# Mutations in a minibinder against a DUF4352 domain-containing protein

The binder covered an exposed β-strand edge and a neighbouring helix on the target, a DUF4352 domain-containing protein from *Phoenicibacter congonensis*. The sixth strand of the 93-residue binder paired with that edge, and its helix lay over the largely hydrophobic surface alongside. All structures and binding effects described here were computed rather than measured, and may be mistaken.

Target sequence: MQDRDIKLGDVEFEDIPENLTNNIVYALTEGKKILETAVHGEGFAPFTAIVAGDQVLMEAYVADDADDAFNTAIEKVNSTEGAVSYAFCYDGFVETEAGERDVVICEGALPGEGTGYAIALPYKSSGNPEKGELEFNFDKELIFLGEAPNFFTE

Starting binder: PRYEIENGNATLILEGIDEVDTDEEIKITADGTLIIKDEDDGSEKKIFYPDPTVTFKDGVWAYSQRVNREEDNDIALVMRLLELFVKQVLEQR

Predicted complex (target, then binder):
């Protein structure tokens, strides 16, 4: 899941439209809740939150090959009538000056824009996953990772 | 996992799943209703998610549910249970 084409580019967090930020934060919050149930260290399946009308279409993707799950998410975003944004959420890692950090990552975009955006919620885990005792501690602040491919243009 | 069919509904029973940290009996019916039974006092909580789908295509299982993000609190649990169910099915094939 770490081989996503995410790069800093020229964009800043303030460039993200508010309605997209709201969907990304929603997806990160749901990803956090799902991850908290992964007491054996299994992570969680990648999922999309696709906004269409007054509702959100939540869809999770389970496959032996993560690329197949990812490609299916792209297809779903492009086949959802009336979609006005998506947030694609998954468990991953980011490289920092102090080493790798575990993160819940969300990529999101709007139709018609040249780029999407990636935002991460870092966390630490502790406890014995073999006993189902893993606990998660999430950072208070999100990390803006930069630009991501816009699924709508693919 | 077990399947029961009753009045045109198929119910999936997710008993004994160690990856879910719960002491509750949990069922998902074919119409998308999540039924959570507290094993200690027998009380039940029912959460209905209209228009659920579960699909399998090209090696990918997908669970889909429409939600109102300001009103629905349990979608994360439903998505997690589906993931565990699909993994158990894949392990037994």
């Amino acid at each position: 899941m770490q081989d996503r084409d995410i790069k800093l580019g020229d964009v800043e967090f303030e460039d993200i439209p508010e309605n997209l930020t709201n969907n990304i934060v929603y997806a990160l919050t749901e990803g956090k809740k799902i991850l908290e149930t992964a007491v054996h260290g299994e992570g969680f399946a990648p999922f999309t939150a696709i906004v269409a009308g007054d509702q959100v279409l939540m869809e999770a993707y389970v496959a032996d090959d993560a690329d197949d799950a990812f490609n299916t998410a792209i297809e779903k975003v492009n086949s959802t009538e009336g979609a006005v944004s998506y947030a694609f959420c998954y468990d991953g890692f980011v490289e920092t000056e102090a080493g790798e950090r575990d993160v819940v990552i969300c990529e999101g975009a709007l139709p018609g824009e040249g780029t999407g955006y990636a935002i991460a919620l870092p966390y630490k885990s502790s406890g014995n996953p073999e006993k189902g005792e893993l606990e998660f501690n999430f950072d208070k602040e999100l990390i803006f990772l930069g630009e991501a491919p816009n699924f709508f243009t693919e | 996992p077990r399947y029961e069919i009753e009045n045109g509904n198929a119910t999936l029973i997710l008993e004994g799943i160690d990856e879910v940290d719960t002491d509750e009996e949990i069922k998902i019916t074919a119409d998308g209703t999540l039924i959570i039974k507290d094993e200690d006092d027998g009380s039940e909580k029912k959460i209905f998610y209209p228009d659920p789908t579960v699909t399998f295509k090209d090696g990918v299982w997908a669970y889909s549910q429409r939600v109102n993000r300001e009103e629905d609190n349990d979608i994360a649990l439903v998505m997690r249970l589906l993931e565990l169910f699909v993994k158990q099915v894949l392990e037994q094939r």

Mutations are in the binder, and target residues are identified as such.

## 1. Positions 76 and 80

This variant had serine in place of Ala76 and glutamine in place of Arg80. From the helix, Ala76 had touched target Lys33 and Ile34, while Arg80 had formed a salt bridge with target Glu42 and a hydrogen bond with Thr37. So mutated, the binder was predicted to bind about as strongly, and the starting design remained the running best. Ser76 still touched target Lys33, and Gln80 rested against Thr37. Binder Lys87 now paired with target Glu42, perhaps compensating for the lost salt bridge.

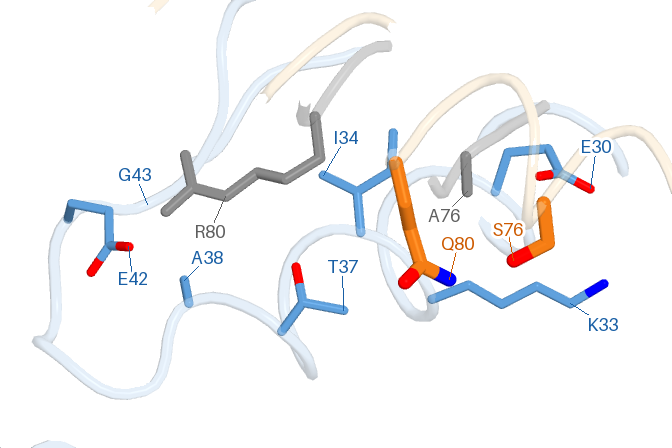
Serine in place of Ala76 and glutamine in place of Arg80 near target Lys33, Ile34, Thr37 and Glu42, with old side chains gray, new ones orange and target residues blue. Only one of the repeated predictions is pictured each time, with dashes for its possible hydrogen bonds; a bond that most other predictions lack is treated as absent in the text.

## 2. Positions 39 and 91

Lysine was introduced in place of loop residue Glu39, and isoleucine in place of helix residue Glu91. Neither glutamate had steadily contacted the target. Predicted engagement intensified, and this variant became the running best. Lys39 made no steady contact, and Ile91 only grazed target Val62. Removing negative charge may have suited this acidic target, although the two contributions could not be separated.

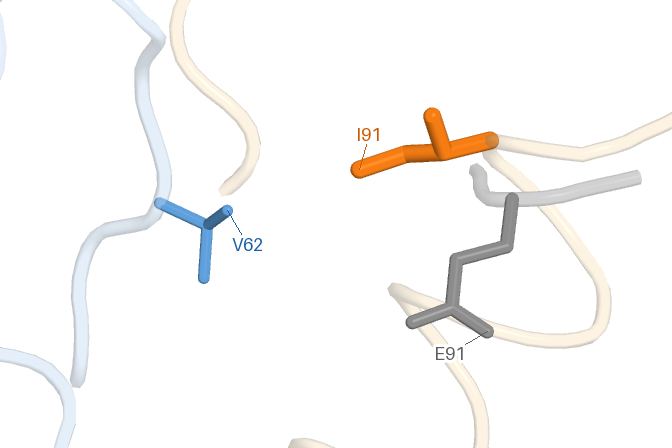
Isoleucine in place of Glu91 near target Val62, with the old binder superimposed on the new pose.

## 3. Position 64

Glutamine was tested in place of Ser64, a residue of the pairing strand that had hydrogen-bonded to target Glu59 in the starting design. The binder ended up with far worse predicted binding, and the mutation was dropped. No reliable pose emerged. Glutamine can also donate hydrogen bonds, so its greater length may have been the difficulty.

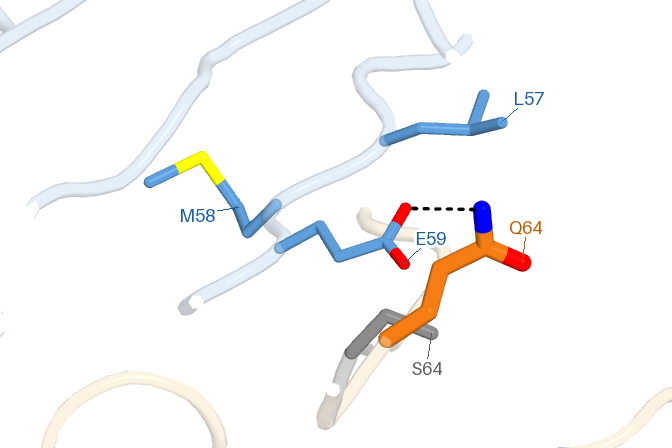
Glutamine in place of Ser64 beside target Leu57, Met58 and Glu59.

## 4. Position 60

This variant had phenylalanine in place of Val60, which had nestled against target Ala63, Asp68, Ala69 and Thr72 at one end of the pairing strand. The mutation greatly weakened predicted binding and was discarded. The complex could not be modelled with confidence, possibly because the ring overfilled a niche suited to valine.

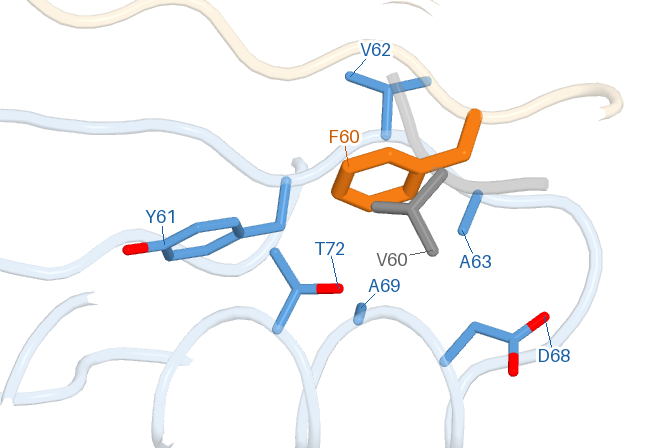
Phenylalanine in place of Val60 among target Ala63, Asp68, Ala69 and Thr72.

## 5. Positions 60 and 69

Lysine in place of Val60 was combined with glutamine in place of Arg69. Val60 had occupied the same niche, and Arg69, in the loop after the strand, had lain against target Tyr26 and Val56. With these mutations, the binder was expected to bind far less strongly, and neither was kept. Its placement was uncertain. Lysine, like phenylalanine, may have been too large, but its effect was not isolated.

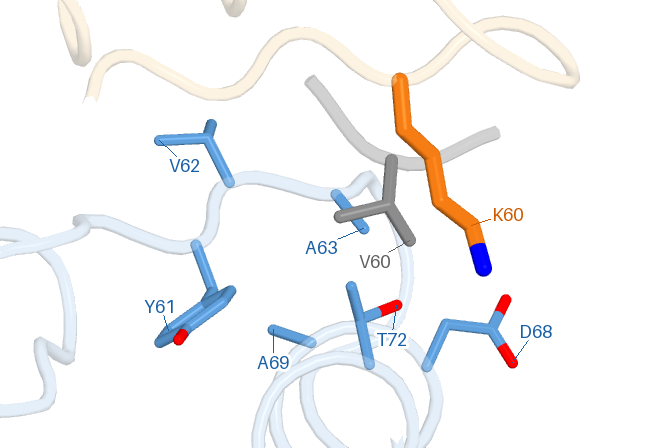
Lysine in place of Val60 near target Ala63, Asp68, Ala69 and Thr72.

## 6. Position 63

Glutamate was introduced in place of Tyr63, which had both packed against target Ala60 and paired with its backbone. Modelled engagement faded sharply, and the running best stood. No dependable pose was found. A likely explanation was that a carboxylate suited this nonpolar patch poorly and supported the strand less well than an aromatic residue.

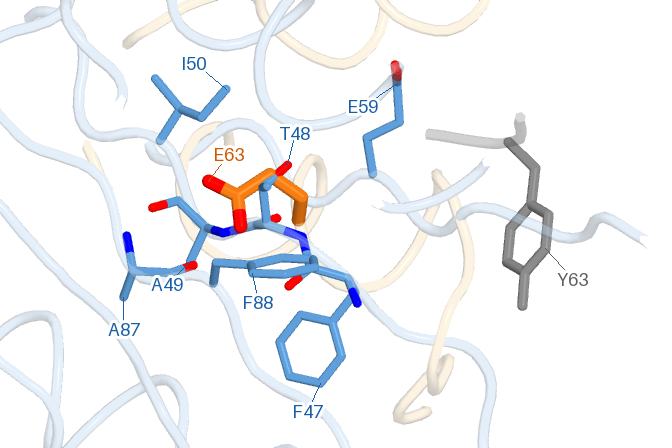
Glutamate in place of Tyr63, with the variant overlaid on the earlier design's pose and target Phe47, Thr48, Ala49, Ile50 and Glu59 drawn.

## 7. Position 50

This variant had arginine in place of Pro50, a fifth-strand residue with no steady target contact. The binder came out with better predicted binding and became the running best. Arg50 also stayed clear of the target, so contacts did not explain the gain. Restoring a backbone NH to the strand, or adding positive charge, might have helped.

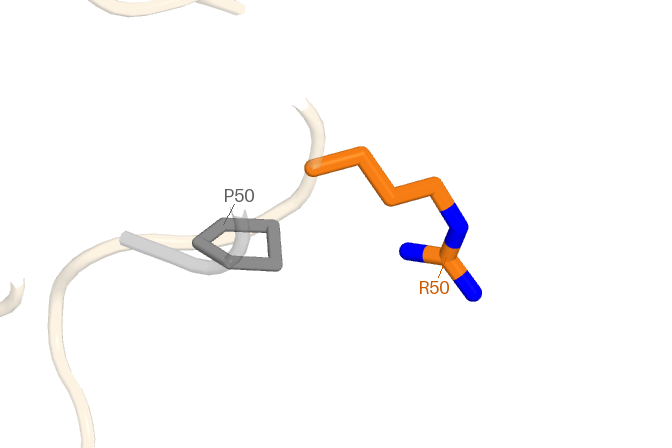
Arginine in place of Pro50, with no target residue close enough to draw.

## 8. Positions 63 and 76

Histidine in place of Tyr63 accompanied aspartate in place of Ala76. Tyr63 had lain against target Ala60; Ala76 had touched target Lys33 and Ile34 and made a backbone hydrogen bond to Glu30. The pair greatly weakened computed binding and was set aside. His63 retained the backbone pairing but lost the packing, while Asp76 sat close to the like-charged target Glu30. Either the lost packing or the repulsion could have been responsible.

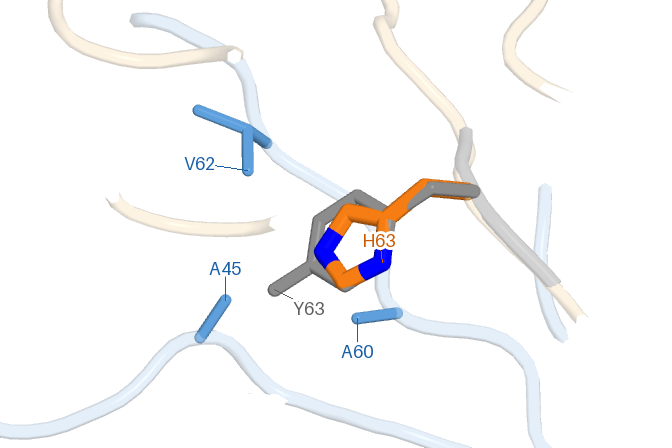
Histidine in place of Tyr63 near target Ala45, Ala60 and Val62.

## 9. Positions 63 and 69

This variant carried glutamate in place of Tyr63 and lysine in place of Arg69. The original residues had contacted target Ala60 and target Tyr26 and Val56, respectively. Thus altered, the binder was predicted to bind much less strongly, and the variant was dropped. No convincing pose resulted. Glu63 alone had already been very damaging, so little could be inferred about Lys69.

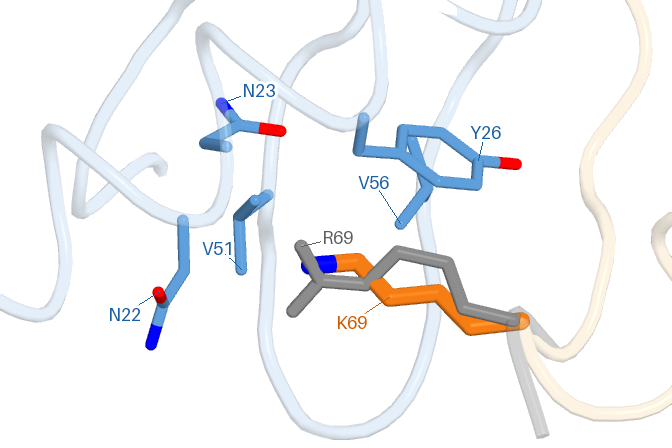
Lysine in place of Arg69 near target Asn23, Tyr26 and Val56.

## 10. Positions 66 and 69

Isoleucine was introduced in place of Arg66, and alanine in place of Arg69. Strand residue Arg66 had leaned on target Gln55, and Arg69 on target Tyr26 and Val56. Predicted engagement declined, leaving the running best unchanged. Ile66 still touched target Gln55, whereas Ala69 made no steady contact. The lost packing or the reduced positive charge may have contributed.

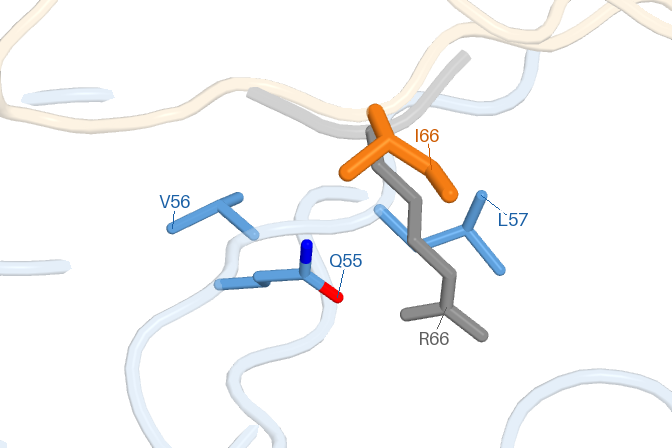
Isoleucine in place of Arg66 beside target Gln55, Val56 and Leu57.

## 11. Position 66

Alanine alone was tested in place of Arg66, the neighbour of target Gln55. The binder ended up with worse computed binding, and arginine was retained. Ala66 only brushed target Gln55, Val56 and Leu57. Both variants at this position were consistent with a preference for a long, positively charged side chain.

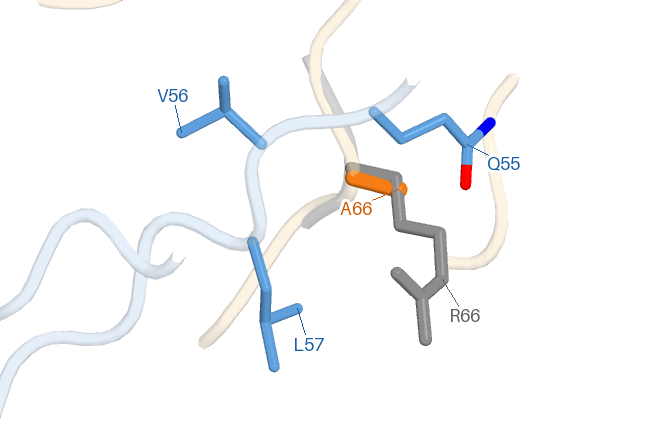
Alanine in place of Arg66 beside target Gln55, Val56 and Leu57.

## 12. Positions 76 and 79

This variant had leucine in place of Ala76 and phenylalanine in place of Met79. Ala76 had faced target Glu30, Lys33 and Ile34, and Met79 had packed against target Ile34, Met58 and Glu59. The mutations severely weakened predicted binding and were discarded. The binder could not be placed reliably. Together, the bulkier side chains may have kept its helix from seating.

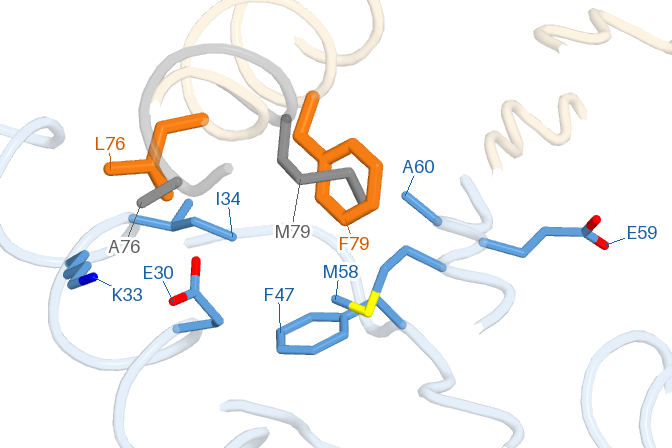
Leucine in place of Ala76 and phenylalanine in place of Met79 near target Lys33, Ile34, Phe47 and Met58.

## 13. Positions 1 and 51

Methionine in place of N-terminal Pro1 was combined with asparagine in place of Asp51, in the fifth strand. Neither original residue had steadily touched the target. With these changes, the binder was expected to bind far more strongly, and it became the running best. The new residues also lacked steady contacts. Elsewhere, Val60 reached target Tyr61, Arg66 shifted from target Gln55 to Leu57, and Arg69 regained a hydrogen bond to target Asn23. Other contacts were lost, and the size of the gain remained unexplained.

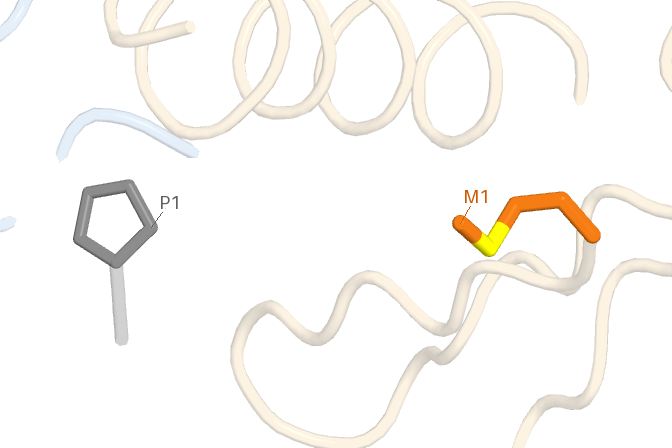
Methionine in place of Pro1, with the old binder superimposed on the new pose and no target residue near enough to draw.

## 14. Positions 75 and 76

This variant had glutamate in place of Ile75 and leucine in place of Ala76. In the helix, Ile75 had touched target Glu30 and Met58, and Ala76 target Lys33 and Ile34. Modelled engagement fell steeply, and neither mutation was kept. Glu75 hydrogen-bonded to target Tyr26 but approached the negative Glu30, and Leu76 reached in to target Phe47 and Met58. Tyr63 lost its packing on target Ala60. Repulsion, crowding or both may have displaced the binder.

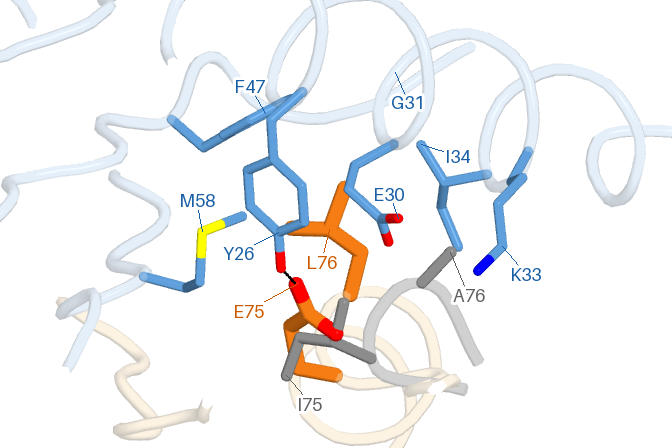
Glutamate in place of Ile75 and leucine in place of Ala76 near target Tyr26, Glu30, Ile34, Phe47 and Met58.

## 15. Position 69

Serine was introduced in place of Arg69, which had hydrogen-bonded to target Asn23 and lain against Tyr26 and Val56. The binder ended up with about the same predicted binding, so the running best stood. Ser69 instead formed hydrogen bonds with the backbone of target Asp54, which may have offset the lost contacts.

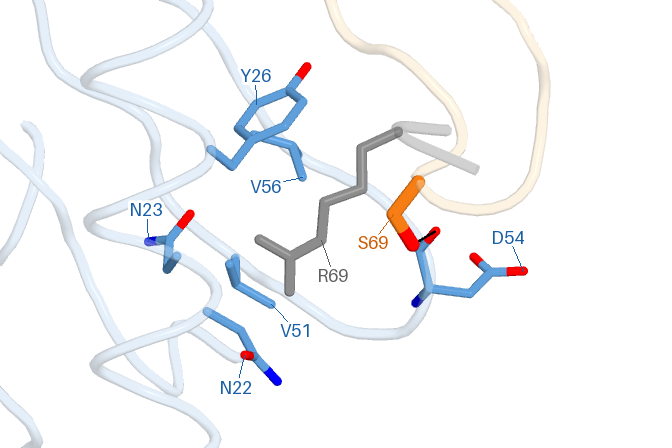
Serine in place of Arg69 near target Asn23, Tyr26, Asp54 and Val56.

## 16. Position 63

Phenylalanine was tested in place of Tyr63, the partner of target Ala60. The mutation left predicted binding essentially unchanged and was not carried forward. Phe63 preserved both the backbone pairing and the packing. Alongside the glutamate and histidine variants, this suggested that the hydrophobic ring mattered and the hydroxyl did not.

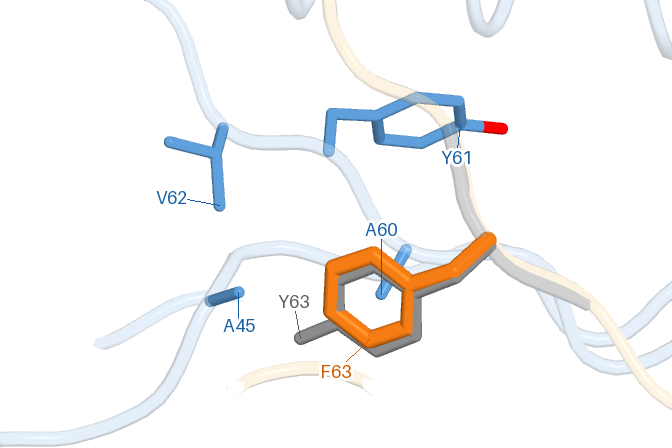
Phenylalanine in place of Tyr63 near target Ala45, Ala60 and Val62.

## The final design and the target's preferences

Variant 13 was the overall best, with a confidently modelled interface and far better predicted binding than the starting design. It carried Met1, Lys39, Arg50, Asn51 and Ile91.

Final binder: MRYEIENGNATLILEGIDEVDTDEEIKITADGTLIIKDKDDGSEKKIFYRNPTVTFKDGVWAYSQRVNREEDNDIALVMRLLELFVKQVLIQR

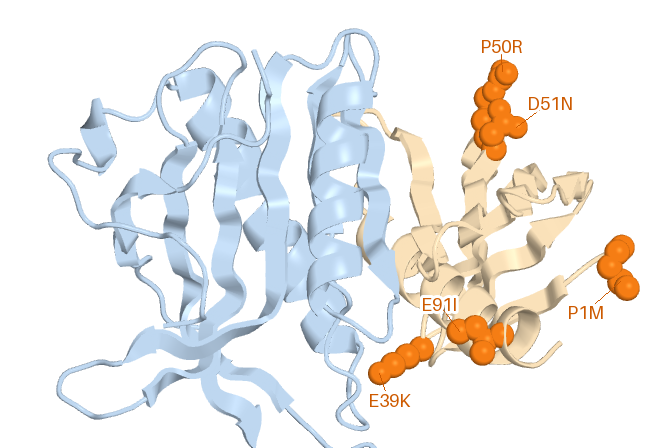
The final complex, with the target pale blue, the binder pale orange and side chains that differ from the start as orange spheres.

The predictions favored an intact strand pairing, with binder Trp61, Tyr63, Gln65 and Val67 bonded to the backbones of target Val62, Ala60, Met58 and Val56. Along this strand they favored compact valine at 60, small serine at 64, tyrosine or phenylalanine at 63, and arginine at 66. Position 69 accepted arginine or serine.

On the helix, they favored hydrophobic Ile75 and Met79 over target Met58 and a small residue at 76, although the evidence came only from paired mutations. Arginine at 80 appeared replaceable. Every improvement came from replacing prolines or acidic residues outside the main interface, and each made the binder less negative. The changes to avoid, by these predictions, were added bulk at 60 or 64, glutamate at 63 and, less certainly, bulk at 76 and 79 or acidic side chains near target Glu30.